# Mutating a nanobody against dihydrolipoamide acyltransferase

The target is dihydrolipoamide acyltransferase from an Acidimicrobiaceae bacterium.

Target sequence: MTYEVIMPKTGMYEGSVTLTEWLVEDGGEVVAGEPLFVMESDKVEMEIEAEFSGRVHQEAEPGLEAPIGTRIGVIVETP

Starting nanobody, numbered sequentially along the chain: EVQLVESGGGLVQAGGSLRLSCVASGITIDDHLMAWYRQPPGNERDWVATIGGDRPSYADSVKGRFTVSRDNAKNTLYLQMNSLEPEDTATYYCWDADAEIWGQGTLVTVSS

Structure prediction before any mutation:
Amino acid sequence: MTYEVIMPKTGMYEGSVTLTEWLVEDGGEVVAGEPLFVMESDKVEMEIEAEFSGRVHQEAEPGLEAPIGTRIGVIVETP
Amino acid sequence: EVQLVESGGGLVQAGGSLRLSCVASGITIDDHLMAWYRQPPGNERDWVATIGGDRPSYADSVKGRFTVSRDNAKNTLYLQMNSLEPEDTATYYCWDADAEIWGQGTLVTVSS
Repeated sequence: MTYEVIMPKTGMYEGSVTLTEWLVEDGGEVVAGEPLFVMESDKVEMEIEAEFSGRVHQEAEPGLEAPIGTRIGVIVETP
Repeated sequence: EVQLVESGGGLVQAGGSLRLSCVASGITIDDHLMAWYRQPPGNERDWVATIGGDRPSYADSVKGRFTVSRDNAKNTLYLQMNSLEPEDTATYYCWDADAEIWGQGTLVTVSS
């Protein structure tokens, strides 16, 4: 299974968000519930947890400013 | 029918090079997240390399020796394998993350 990693809406703010840091290395494994990345939304930094376990493939670099819902990577559960 | 077909495997001596190809049909792979995996004899399938857009990533065991690339005009994913070691012996599989399909695999044997 392949699961999208997006920059989520976390409140009433609907502007752009910034990916500030990946907390799991590109190609690294993550367990559901573990911190996956940090984003800045409306000048507040927050950790976003992985919703699924698997191997993380990063598609965006830290510093990306983009709309809520932008895909920044994927989690690959098992081959 | 949607397929990924690997080729380019074979027998090679340690220190040698091979280039694997994965030709896609029935889909266009232009913006897909594509990966190479390998299954050593008697072991589980291990991740080797991924390419999403133009951004490659590699398992530590192959960094500096292997290069993943894509030719969108040929609808083909490549894996250039240099400085091959006996530990690289495996069946190599192409995988399309967006289409969720595997190729059939191509065998690479590295002899000492």

All structures and effects described here are computed predictions, not experimental measurements.

## The CDR2 and CDR3 loops

The first mutant, P56I in the binder's CDR2, ranks better and becomes the parent sequence. Proline only grazes target D26, and isoleucine makes no steady contact, so any benefit is probably indirect. Framework Y37 now packs against target R55, H57 and T78, while binder L33 and T50 lose their packing on H57.

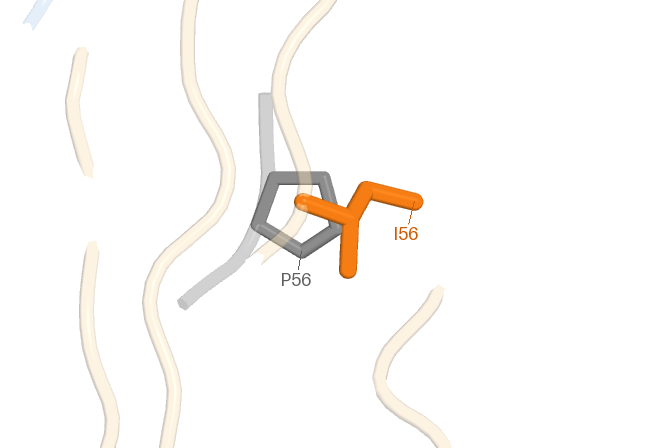
P56I, with no target residue near enough to draw; close-ups show the old side chain in gray, the new in orange and target residues in blue. Dashes in these pictures mark polar contacts in a single prediction; only those that persist from model to model count as bonds in the text.

A97N, in CDR3, is predicted to impair binding severely. Alanine lightly brushes target T2 and V74, whereas the asparagine mutant has no reliable docked structure. A larger side chain may be hard to accommodate here.

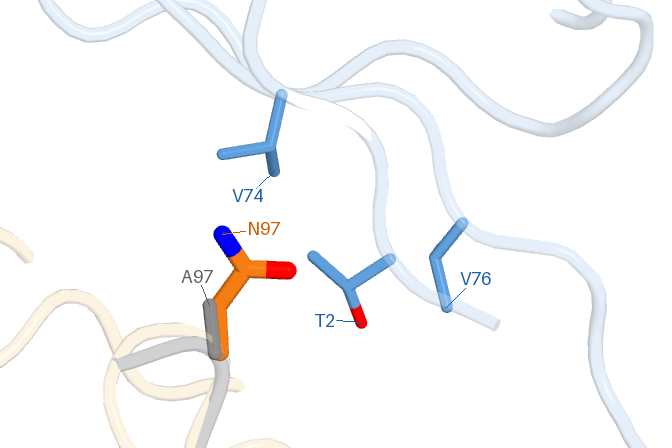
A97N laid onto the parent's pose, with target T2, V74 and V76.

Back in CDR2, R55Y ranks far worse. The binder's arginine forms salt bridges with target D26 and E61, hydrogen-bonds to Q58 and its backbone, and packs against Q58 and E59. Tyrosine brings no positive charge to this acidic patch, and the complex cannot be modelled confidently.

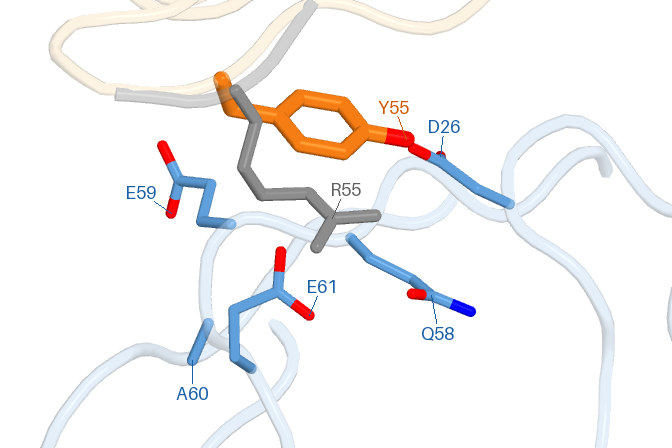
R55Y overlaid on the parent's pose, beside target D26 and Q58 through E61.

R55N is expected to reduce affinity sharply, again without a dependable pose. Asparagine can donate hydrogen bonds, but it is short and neutral, so polarity alone seems a poor substitute for arginine.

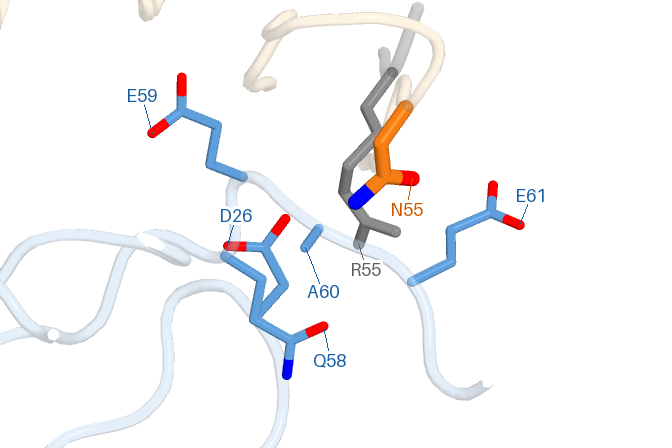
R55N with target D26 and Q58 through E61.

Combining R55I, S57A and D98E gives a mutant that ranks much worse, with its placement unresolved. It removes the arginine and the binder S57 hydroxyl that hydrogen-bonds to target D26, and lengthens the CDR3 aspartate that pairs with target R71. Their separate costs are unknown.

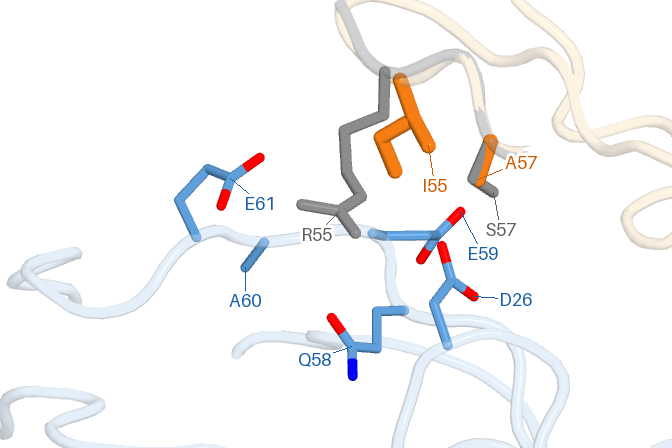
R55I and S57A on the parent's pose, with target D26 and Q58 through E61.

R55G is predicted to impair binding, though less drastically than the other replacements so far. The nanobody still docks, but glycine makes no steady target contact. Losing the arginine's bonds plausibly explains the cost; the contacts do not explain why glycine fares better than asparagine.

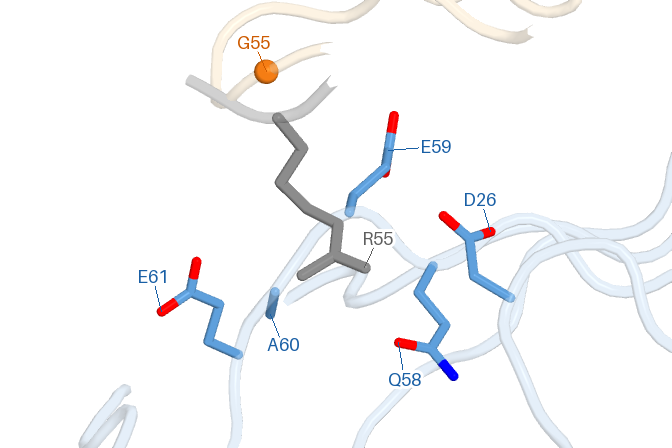
R55G beside target D26 and Q58 through E61.

H32N, A97I and E100D together are expected to reduce affinity greatly. In the parent, H32 of CDR1 has no steady partner, A97 skims target T2 and V74, and E100 of CDR3 rests on T2. The mutant has no convincing pose. Enlarging position 97 is a suspect, given A97N, but is not isolated here.

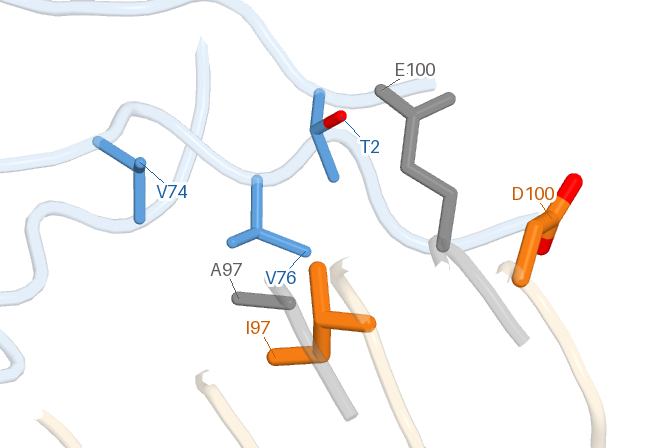
A97I and E100D with target T2, V74 and V76.

The mutant carrying R55S, S57R and A97L ranks far below the parent and cannot be placed reliably. An arginine at binder position 57, next to target D26, might seem able to replace the charge lost at 55. It brings no rescue in this combination, which also enlarges position 97.

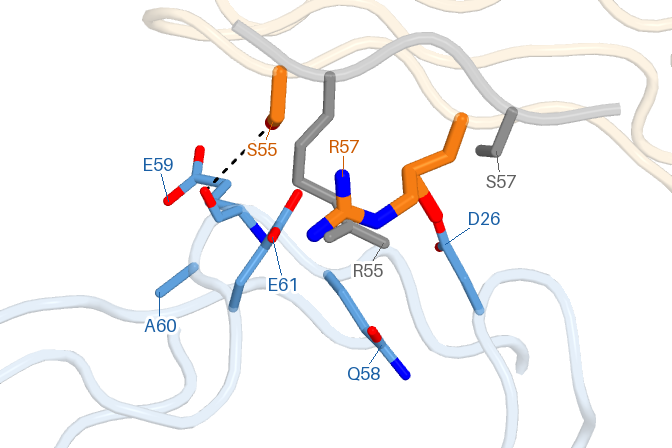
R55S and S57R with target D26 and Q58 through E61.

## CDR3 near target T2 and R71

E100F is predicted to impair binding strongly. Phenylalanine keeps the packing on target T2 and extends it to E4, while binder W95 and A97 gain contacts with target V74, and A97 a backbone hydrogen bond to R71. However, binder L33 comes away from target E59 and V74, and Y37 from target R55. The ring may shift the nanobody at the expense of its other contacts.

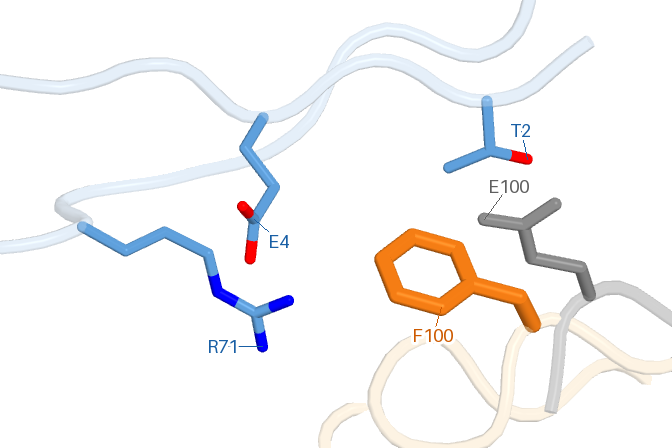
E100F with target T2, E4 and R71.

Reversing the charge with E100R also ranks far worse. Arginine trades the packing on target T2 for a salt bridge with E4, and binder A97 packs on target V74. These contacts do not readily explain so large a drop, but an added ion pair is evidently no guarantee of improvement.

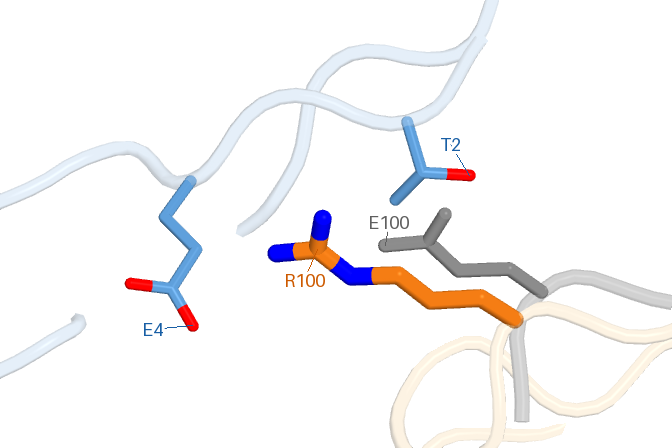
E100R with target T2 and E4.

For D98W, the prediction is much reduced affinity. The aspartate sits close to target E59, a like charge, but forms a salt bridge with target R71. Tryptophan removes both interactions, adds considerable bulk and leaves no trustworthy pose. Relieving the repulsion apparently cannot offset the lost bridge or the added size.

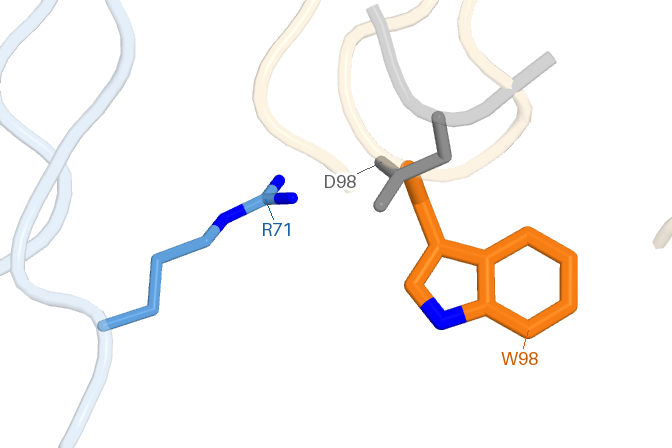
D98W beside target R71.

## The surface around target H57 and E59

G52F, in CDR2, is expected to enhance affinity and joins P56I in the parent sequence. Glycine has no steady contact, whereas phenylalanine packs against target E59, presumably covering its aliphatic portion. Binder L33 regains target H57 and gives up V74. Binder R55 gains a hydrogen bond to the E59 backbone while losing its D26 salt bridge and Q58 packing, so that bridge appears dispensable here.

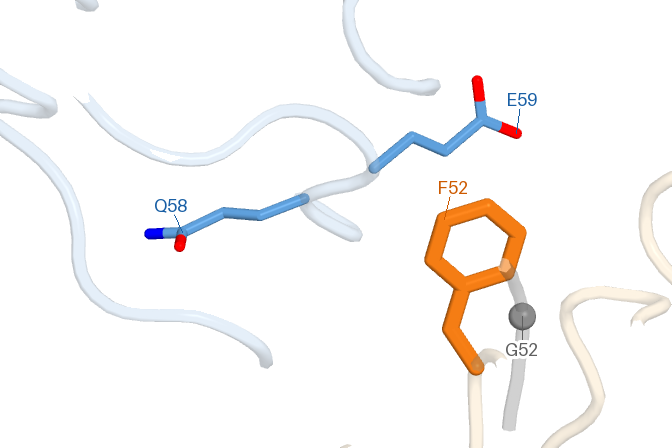
G52F with target Q58 and E59.

Together, L33Y, T50R and E100N rank much worse, with no credible complex. Leucine in CDR1 packs on target H57 and E59, and threonine in CDR2 hydrogen-bonds to H57. Enlarging both could crowd that histidine, although neutralizing the binder's E100, next to target T2, may also contribute.

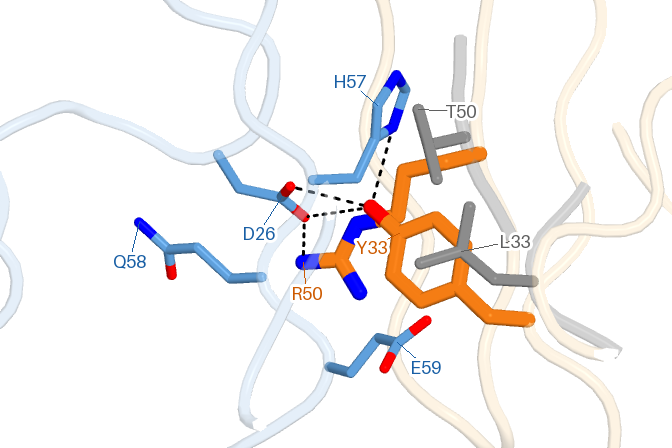
L33Y and T50R with target D26, H57, Q58 and E59.

## Across the three loops

D31N, I56P and E100D in combination are predicted to improve binding. This mutant becomes the parent sequence, keeping F52 and restoring the original proline. Neither position 31 nor 56 contacts the target steadily, before or after.

The visible change is at 100. Where glutamate only packed on target T2, the shorter aspartate packs on M1 and T2 and hydrogen-bonds to T2 and its backbone. Binder W95 also gains a hydrogen bond to T2 and packing on T2 and V74. E100D is thus a plausible source of the gain, but is not tested alone.

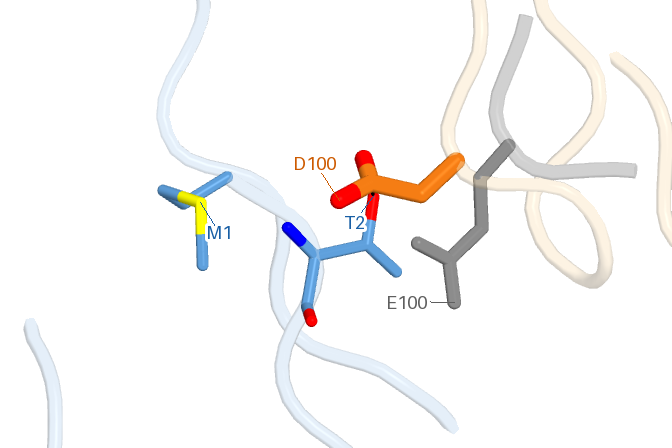
E100D with target M1 and T2.

On its own, L33Y is expected to reduce affinity severely. The leucine's packing on target H57 and E59 gives way to an uncertain pose, suggesting too little room for a phenol ring. This mutation could have been enough to account for the earlier result with T50R and E100N.

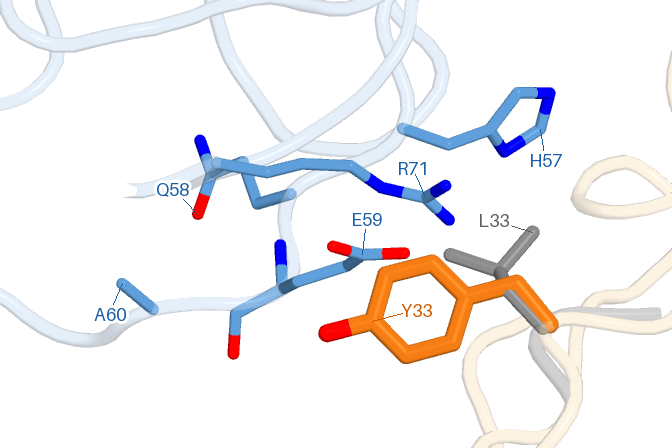
L33Y laid onto the parent's pose, with target H57 through A60 and R71.

F52W ranks far worse than the parent. Tryptophan retains target E59 and reaches A60, but binder R55 loses its hydrogen bond to the E59 backbone. In CDR3, W95 loses its bond to target T2, and D100 its bond to the T2 backbone. The larger ring seems to displace the binder enough to disturb both loops.

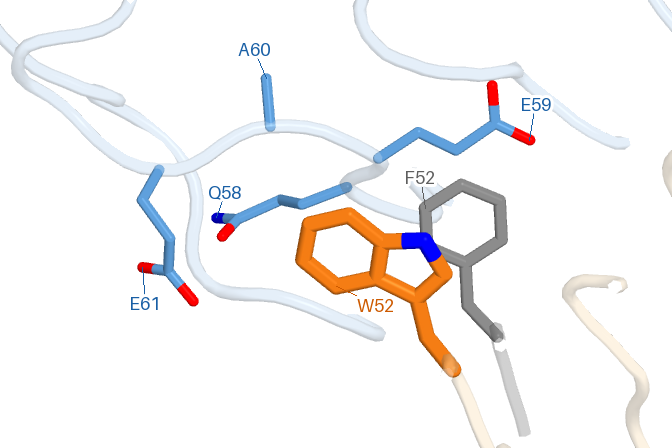
F52W with target Q58 through E61.

The combination of D30S, A97I and D98G is predicted to impair binding greatly. Position 30 has no steady contact either way, isoleucine packs on target H57, and glycine gives up the salt bridge to target R71. Binder R55 recovers its D26 bridge and Q58 packing, but framework Y37 loses target R55 and T78, and framework R45 also loses T78. Isoleucine at 97 can therefore dock, although this mutant sits differently and the blame cannot be divided.

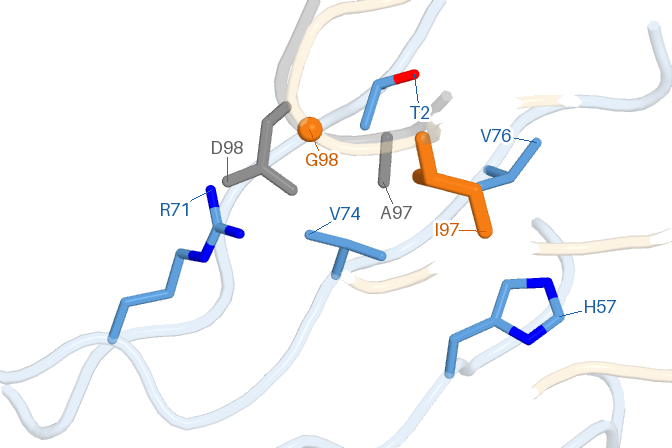
A97I and D98G with target T2, H57, R71, V74 and V76.

The conservative mutation R55K ranks worse. Lysine preserves the salt bridge to target E61 but not the hydrogen bonds to the Q58 and E59 backbone. Binder W95 also loses its T2 hydrogen bond and V74 packing. Charge seems to be only part of arginine's role, since its guanidinium can donate hydrogen bonds over a wider span.

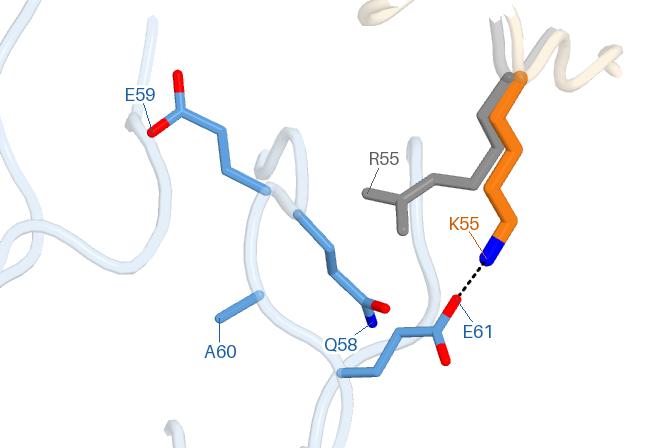
R55K with target Q58 through E61.

With D100T, affinity is expected to fall. Threonine still packs on target T2 but loses M1 and the hydrogen bonds to T2, and binder W95 again loses its T2 bond and V74 packing. This supports the idea that a short carboxylate helps seat CDR3 on the target's first strand.

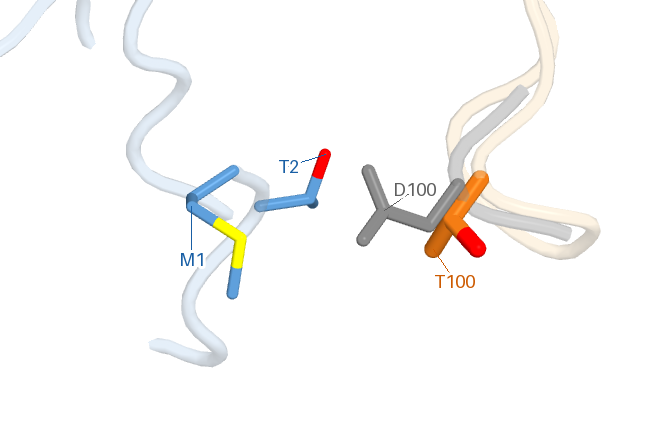
D100T with target M1 and T2.

## What this target asks of a binder

The best design carries D31N, G52F and E100D. It ranks far better than the starting nanobody, and its interface is predicted with confidence.

Final sequence: EVQLVESGGGLVQAGGSLRLSCVASGITIDNHLMAWYRQPPGNERDWVATIFGDRPSYADSVKGRFTVSRDNAKNTLYLQMNSLEPEDTATYYCWDADADIWGQGTLVTVSS

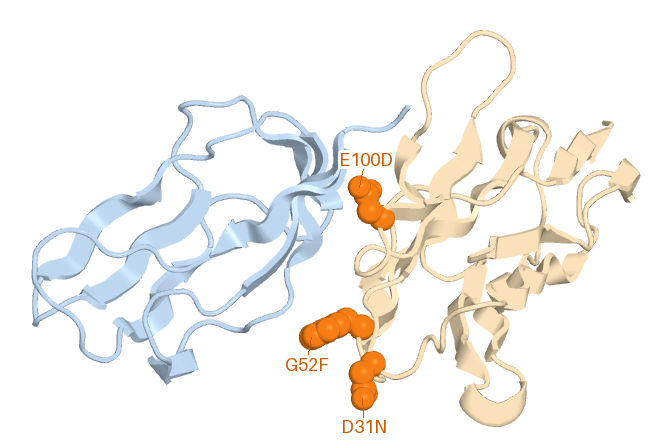
The final complex, with the target in pale blue, the binder in pale orange and side chains that differ from the start as orange spheres.

In CDR2, the predictions favor arginine at 55, pairing with target E61 while hydrogen-bonding to the Q58 and E59 backbone. They favor phenylalanine at 52 over both glycine and tryptophan for packing on E59, alongside the compact L33 of CDR1. Binder T50 and S57 supply hydrogen bonds to target H57 and D26, though neither is mutated alone.

In CDR3, they favor a small alanine at 97, aspartate at 98 facing target R71, and aspartate at 100 against target M1 and T2. Binder W95 lies against target T2, H57, V74 and V76. Framework Y37, R45, D46, W47 and W102 extend the interface over target G27, R55, H57, T78 and P79, but these positions and W95 remain untested.

The predictions argue against replacing binder R55, even with lysine, enlarging positions 33 or 97, going beyond phenylalanine at 52, or placing bulky residues at 98 or 100. An extra contact is a poor bargain when it comes with the loss of hydrogen bonds or packing elsewhere.